User: The target is a cupin domain-containing protein from Trebonia sp., possibly just one domain of it: MSGRAVLCDGEGIQSGLSRFTEVTGPVQWTLPGRETFLVLEGAARIEIDDGQVLELTAGDIASLPAGARTTWYLTTPFKEFWVIASAA

The starting binder is a nanobody (VHH): QVQLVETGGGLVQAGGSLRLSCVASGGTDSISSVGWFRQAPGKERDFVAGIEWSFGRTYYQDSVKGRFTISRDNAKNTVYLQMNSLKPEDTAVYYCKAEVLTDALREEFEDVWGRGTLVTVSS

Here is the predicted structure of the unmutated complex.
């Protein structure tokens, strides 16, 4: 099962924590805003609709633009701290 | 503490529909996600569908995609599983699970389970 827990929400910015443990296939994620995130546990291969591919493990930080269509292949348990900023 | 109660199980003919409900109570502001799992006799408990509490993003086991829909009513702290086009292989006890953030600084989550509700699909 996967979920996002919001810790802060205000001024066009949300931040929080996510854990993924029960994901059996790729996760489709279209970003509602620019997401900057830190991988806390596990790994992710992220394919972006512009052809880019990211290979991330614990300790890595990445930032993905609003509107990007992404496909995430996770090594679970996967945990991340994230910040999403709206294009306001 | 978060508590979960499932309702809506029963007997239905193949091709029929059921709607399961999971009502959450207690410290629901710490819930990160809610999902449905099922356990058929003699089998392990399997993931069925999940929903994120904040963004409402949904996840489905491949075998139920297009037939099952998970949704949330924020005002009632209730998560639903609409099950359509039911098959005999969908027969199981269905459990609701919540993932609850227990320690933000240590990045710790705990699982909370309901008691389960029986779904029987006859051929």
């Amino acid at each position: 099962m996967s979920g996002r827990a919001v810790l802060c929400d205000g001024e066009g910015i949300q931040s929080g924590l996510s854990r993924f443990t029960e994901v059996t296939g790729p996760v489709q994620w279209t970003l509602p805003g620019r997401e900057t995130f830190l991988v806390l546990e596990g790994a992710a291969r992220i394919e972006i609709d512009d052809g880019q591919v990211l290979e991330l493990t614990a300790g890595d930080i990445a930032s993905l633009p609003a509107g990007a269509r992404t496909t995430w292949y996770l090594t679970t348990p996967f945990k991340e701290f994230w910040v999403i900023a709206s294009a306001a | 503490q978060v508590q979960l109660v499932e309702t809506g199980g029963g007997l239905v003919q193949a091709g029929g529909s059921l709607r399961l409900s999971c009502v959450a109570s207690g410290g629901t502001d710490s819930i990160s996600s809610v999902g449905w799992f099922r356990q058929a006799p003699g089998k392990e408990r399997d993931f069925v569908a999940g929903i994120e509490w904040s963004f409402g993003r949904t996840y489905y086991q491949d075998s139920v995609k297009g037939r099952f829909t998970i949704s949330r009513d924020n005002a009632k702290n209730t998560v639903y599983l609409q099950m359509n086009s039911l098959k005999p292989e969908d027969t199981a006890v269905y459990y609701c699970k919540a993932e609850v953030l227990t320690d933000a600084l240590r990045e710790e989550f705990e699982d909370v389970w309901g008691r389960g509700t029986l779904v029987t699909v006859s051929s």

Where is the site?

Reply: It takes in the target's N-terminal stretch, much of Q14 to W29, and strand residues L40, K79, W82 and I84. Numbering runs sequentially along each chain, not by an antibody scheme. All structures and outcomes here are computed, so each verdict reflects a model's prediction rather than an assay.

User: Tell me plainly whether the binder mutation S33G helps or harms predicted binding.

Reply: It helps. The starting design cannot be placed reliably on the target, but this candidate can, with G33 in CDR1 just brushing target M1, S2 and G3. Removing the side chain may let the target's N-terminus lie closer, or free the loop to bend. This becomes the current lead.

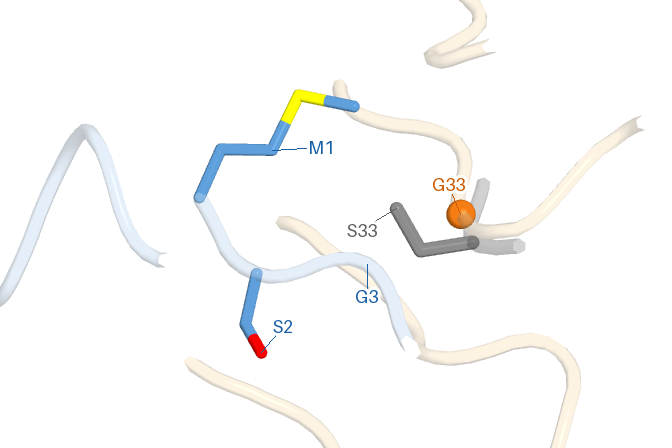
S33G beside target M1, S2 and G3, with the old side chain gray, the new one orange and target residues blue. These views use one predicted model apiece and draw its polar contacts as dashes; the text counts only contacts that most of the models share.

User: Is G33A likely to be harmful to binding?

Reply: Yes, the prediction is harmful. Glycine's light contact with the target's N-terminus gives way to an uncertain pose. Even a methyl group seems unwelcome, so G33 stays.

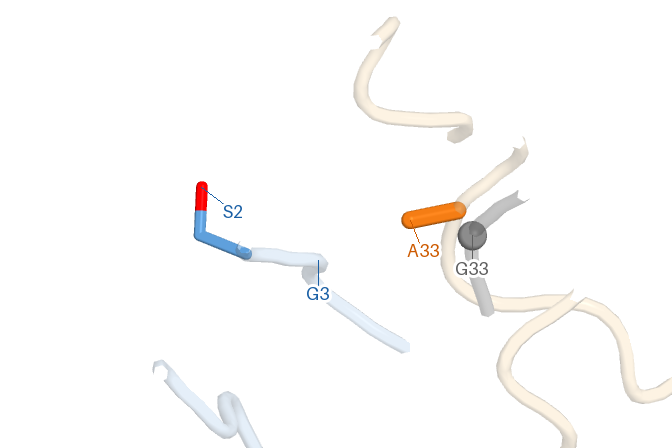
G33A beside target S2 and G3.

User: True or false: with E107L, predicted binding falls below the current lead's.

Reply: True. E107 in CDR3 rests against target L17 and L40, with a backbone hydrogen bond to target K79. Leucine might seem suited to those greasy neighbors, yet the model can no longer place the binder. Its branched shape may fit poorly.

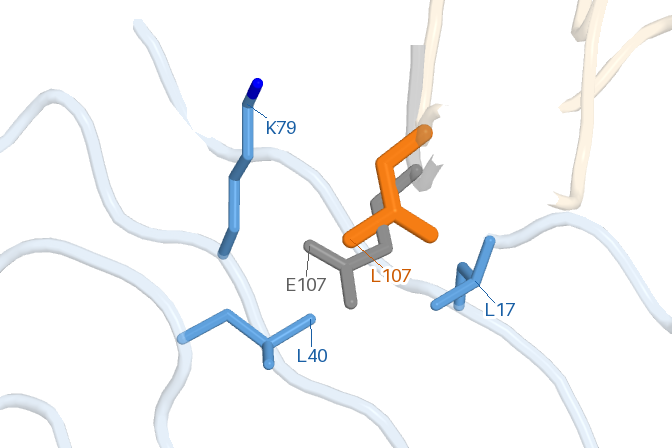
E107L with target L17, L40 and K79.

User: Is K97Y/F109Y predicted to bind better, worse or the same?

Reply: Worse. In CDR3, K97 touches target M1, while F109 lies against target L17, R19 and K79. With both tyrosines, no dependable pose emerges. Extra bulk at 97 or the new hydroxyl at 109 could be responsible.

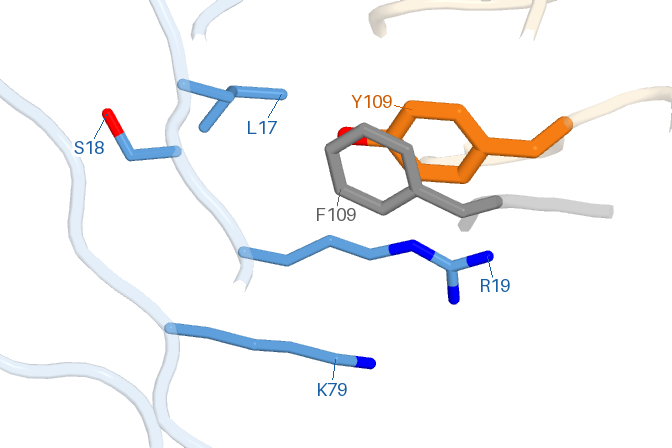
F109Y with target L17, S18, R19 and K79.

User: Indicate whether Y59K raises, lowers or preserves predicted binding.

Reply: It lowers it sharply. Y59 in CDR2 sits against target S2 and V27, and with lysine the placement becomes unreliable. A flexible, charged chain is probably a poor substitute for a broad ring beside valine.

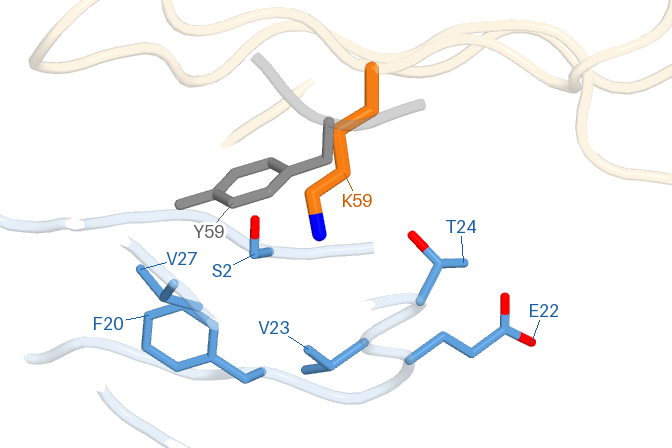
Y59K with target S2, F20, V23 and V27.

User: Does G33A/F109L help or harm in the model?

Reply: It harms, badly. The pair adds a methyl near the target's N-terminus and removes the ring lying on target L17, R19 and K79, leaving no convincing pose. G33A is unfavorable alone; the larger drop hints that the ring matters too, though F109L is not tested separately.

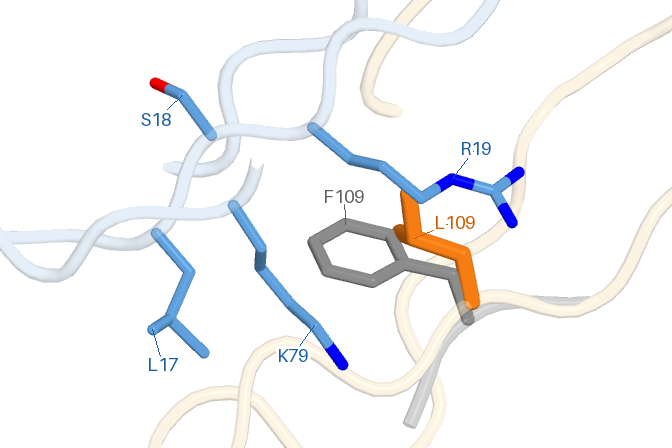
F109L, laid onto the earlier design's pose, with target L17, S18, R19 and K79.

User: Should I expect L101W to harm binding?

Reply: Yes, the predicted loss is large. L101 in CDR3 makes hydrophobic contact with target A5 and L17. With tryptophan the binder finds no settled position, perhaps because the rigid double ring cannot fit where leucine does.

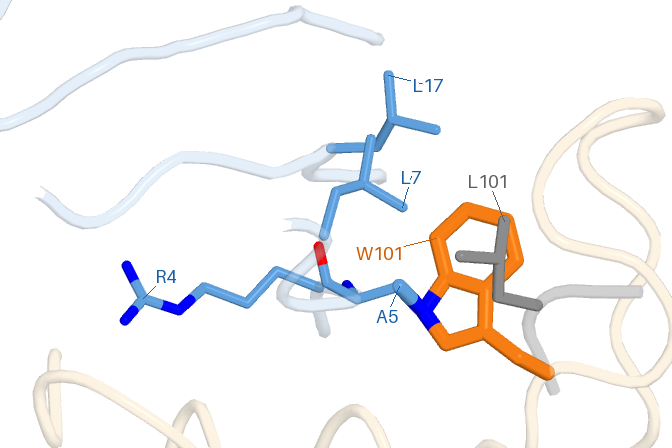
L101W with target A5, L7 and L17.

User: True or false: S32E is predicted to bind less well than the current lead.

Reply: True, much less well. S32 in CDR1 runs along target G3, R4 and A5, its backbone hydrogen-bonded to that of R4. Glutamate could in principle pair with the arginine, but the pose becomes uncertain. Such close backbone contact may leave little room for a longer side chain.

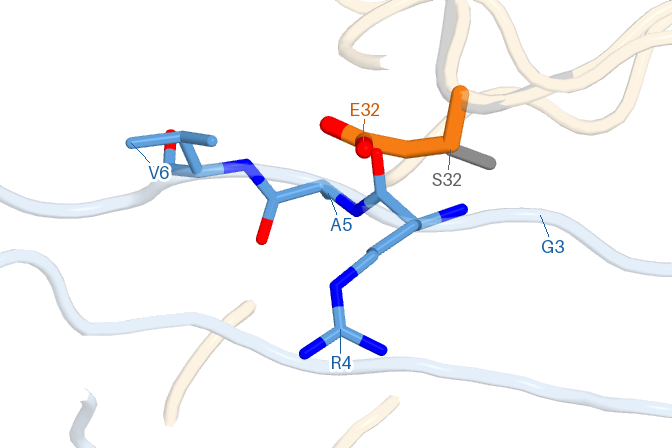
S32E, laid onto the earlier design's pose, with target G3, R4, A5 and V6.

User: And is S32F better, worse or the same for predicted binding?

Reply: Worse. The model again has no firm placement to replace serine's close fit along target G3 to A5. Since both a charged and a nonpolar replacement lose, size is a plausible common cause.

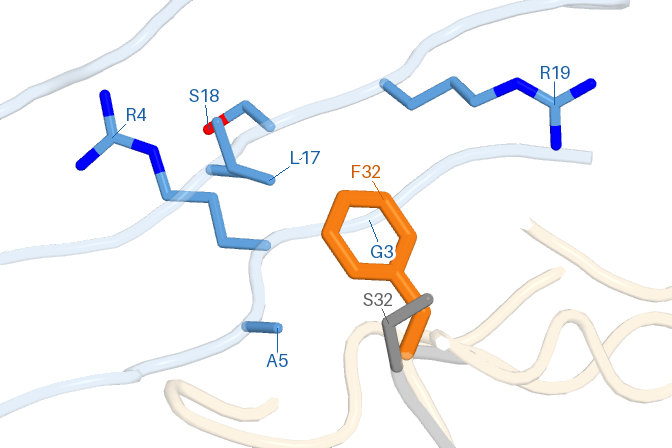
S32F with target G3, R4, A5 and L17.

User: Does L101I raise, lower or preserve computed binding?

Reply: It lowers it greatly, and the pose is no longer trustworthy. Isoleucine matches leucine in size but branches nearer the backbone. Taken with the tryptophan result, this suggests that the patch at target A5 and L17 is selective for shape. The current lead still carries only S33G.

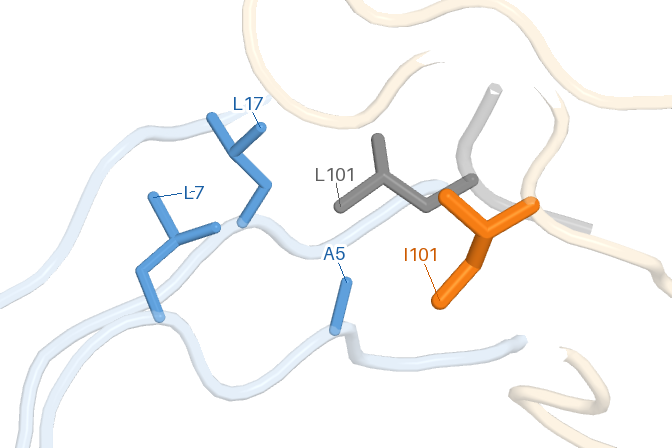
L101I with target A5, L7 and L17.

User: Plainly, does S54Y/E99D help or harm predicted binding?

Reply: It helps. In CDR2, S54 touches target R4 and hydrogen-bonds to its backbone; tyrosine instead reaches target V6 and Q14, hydrogen-bonding to D9 and Q14. In CDR3, the shorter D99 keeps glutamate's salt bridge to target R19 but gives up its hydrogen bond to the target G3 backbone.

Elsewhere, binder E52 shifts from target S2 to G3, F109 gains target S18, and S32 loses its backbone bond to target R4. The ring's added coverage may contribute, but neither mutation can be credited alone. Both join the current lead.

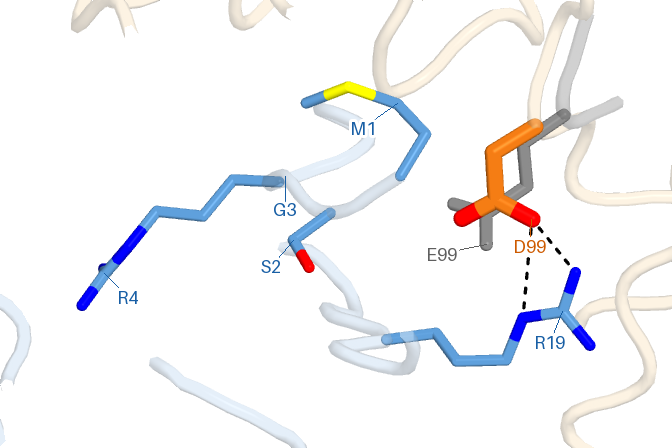
E99D with target M1, S2, G3, R4 and R19.

User: Is G33I likely to be harmful?

Reply: Yes, predicted binding drops. Glycine only grazes target M1 and S2, whereas isoleucine presses on both and on G3. Binder F55 picks up target P32, but Y54 loses its hydrogen bond to target Q14. The added bulk may nudge the binder out of position, and glycine remains the favored residue here.

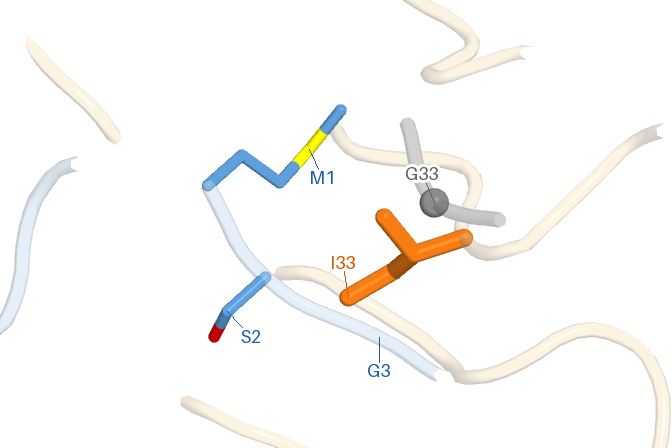
G33I with target M1, S2 and G3.

User: True or false: Y54F weakens predicted binding.

Reply: False; it comes out about level. Phenylalanine keeps the contact with target V6 while losing the contact with Q14 and the hydrogen bonds to D9 and Q14. Those bonds therefore seem to add little, perhaps because water serves the same groups equally well. The current lead keeps Y54.

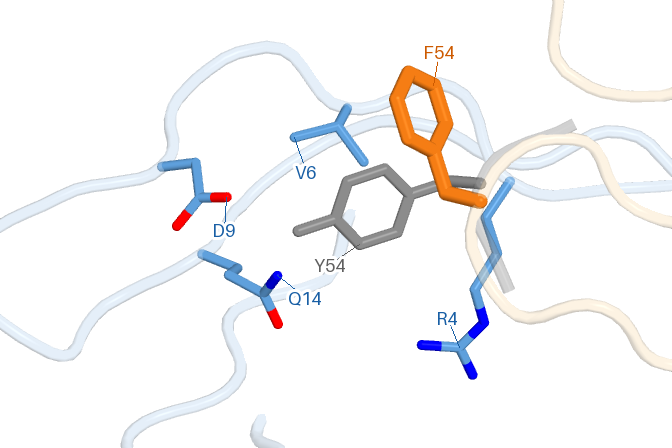
Y54F with target V6, D9 and Q14.

User: Is R57V/D111E better, worse or the same in the prediction?

Reply: Far worse. R57 in CDR2 sits near the like-charged target R4, but it also lies on target W29 and hydrogen-bonds to the Q28 backbone. D111 in CDR3 forms a salt bridge with target R19. The candidate cannot be docked with confidence. Valine may lack arginine's reach, or the longer acid may misplace its charge; the pair cannot tell us which.

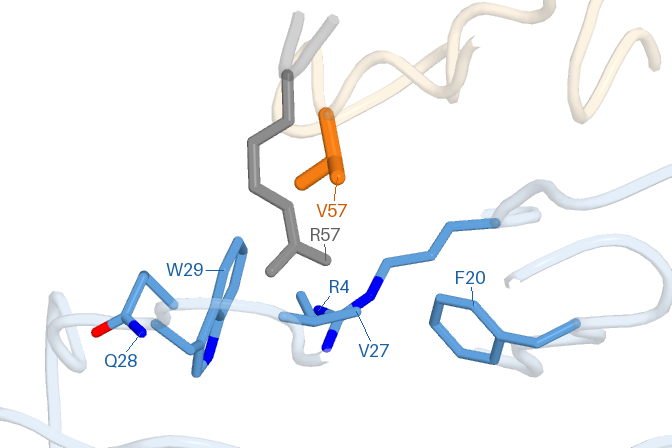
R57V with target R4, Q28 and W29.

User: Indicate whether K97V raises, lowers or preserves predicted binding.

Reply: It raises it substantially. In the current lead, K97 forms a salt bridge with target E22; valine trades that for contact with target M1. Binder S32 regains its backbone bond to target R4, Y59 gains target V23 and D99 gains target S2, while E52 leaves target G3.

A compact hydrophobic side chain probably suits the methionine and lets the N-terminus settle, which the bulky tyrosine tried earlier may not allow. K97V is carried forward.

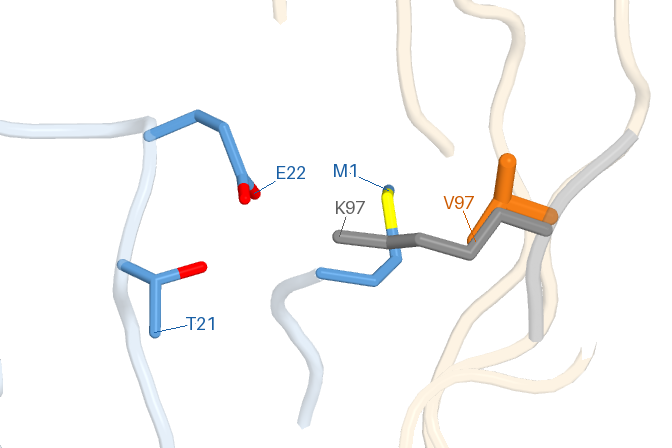
K97V with target M1, T21 and E22.

User: Does Y59W help or harm predicted binding?

Reply: Neither, really. Tryptophan covers target F20, V23 and V27 as tyrosine does, and adds S2. Meanwhile binder F37 loses target E22, and V97 and D111 no longer lie against target M1. Gains and losses may cancel. Either ring seems to suit this hydrophobic patch, and Y59 stays.

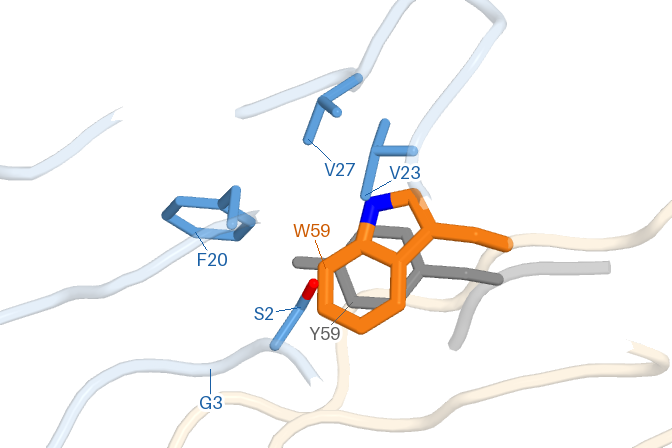
Y59W with target S2, F20, V23 and V27.

User: Is R57W/A98V expected to harm binding?

Reply: Yes, severely. Tryptophan removes the like charge near target R4, but leaves target W29 for V27. Position 98 in CDR3 only skims target M1 as either residue. Binder F47 loses target M1 and F55 loses target W82, although F55 gains target P32 and D99 lies closer against target R19. Both candidates that replace R57 fare poorly, which hints at its value, but each carries a second mutation.

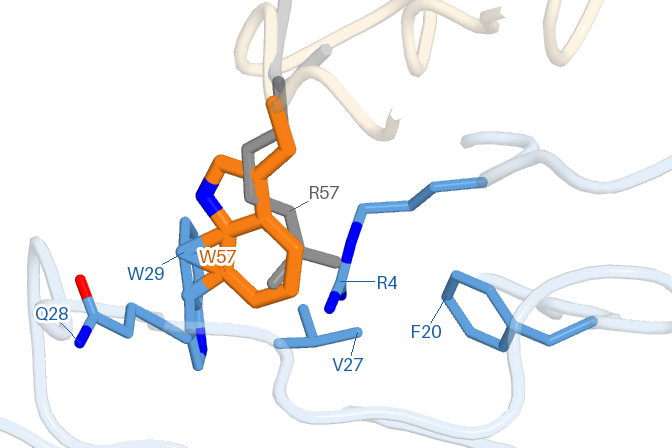
R57W with target R4, V27 and W29.

User: True or false: F55A/A104T is predicted to bind less well than the current lead.

Reply: True, by a wide margin. F55 in CDR2 nestles among target R4, W29, W82 and I84, and alanine retains only W29. Neighboring Y54 also lets go of target D9 and Q14. Position 104 in CDR3 touches target L7 either way. Losing the ring from that largely hydrophobic cluster is the likelier cause, though it is not isolated.

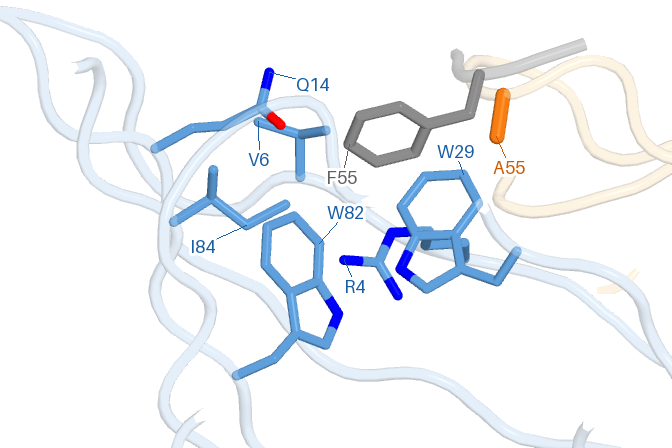
F55A with target R4, W29, W82 and I84.

User: Is E107A better, worse or the same for predicted binding?

Reply: About the same. Alanine loses target L40 but keeps L17 and the backbone hydrogen bond to target K79. The charge thus appears dispensable, so leucine's loss in an earlier lead more likely reflects its shape. E107 stays.

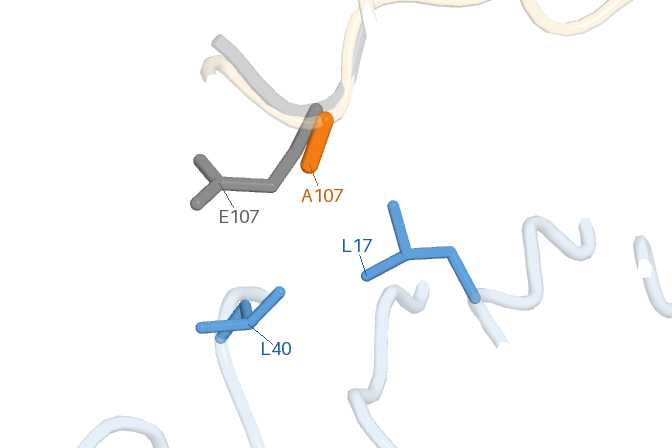
E107A with target L17 and L40.

User: Which design comes out best overall?

Reply: The one carrying S33G/S54Y/K97V/E99D, which has a confidently modelled interface and far better predicted binding than the start: QVQLVETGGGLVQAGGSLRLSCVASGGTDSISGVGWFRQAPGKERDFVAGIEWYFGRTYYQDSVKGRFTISRDNAKNTVYLQMNSLKPEDTAVYYCVADVLTDALREEFEDVWGRGTLVTVSS

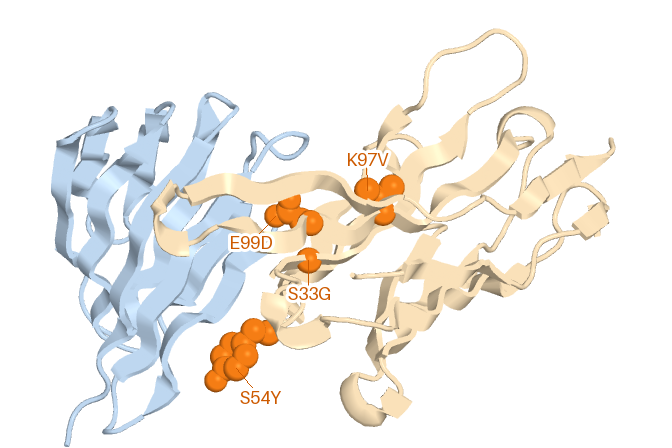
The final complex, with the target pale blue, the binder pale orange and side chains that differ from the start as orange spheres.

User: What does this target want from a binder?

Reply: The predictions favor room for its N-terminus: glycine at binder position 33, a small serine at 32 pairing with the target R4 backbone, and a compact valine at 97 against target M1. Framework F37 and F47 lie on target E22 nearby.

In CDR2 they favor aromatic rings: tyrosine or phenylalanine at 54 on target V6, tyrosine or tryptophan at 59 on target F20, V23 and V27, and probably F55 among target R4, W29, W82 and I84. In CDR3 they favor leucine at 101 on target A5, L7 and L17. The best model also has F109 on target L17 to R19, and D99 and D111 paired with target R19, though their individual worth is untested. Position 107 accepts glutamate or alanine.

The predictions argue against bulk at 32 or 33, lysine at 59, isoleucine or tryptophan at 101, leucine at 107 and, more tentatively, replacing R57 merely because it lies near another positive charge.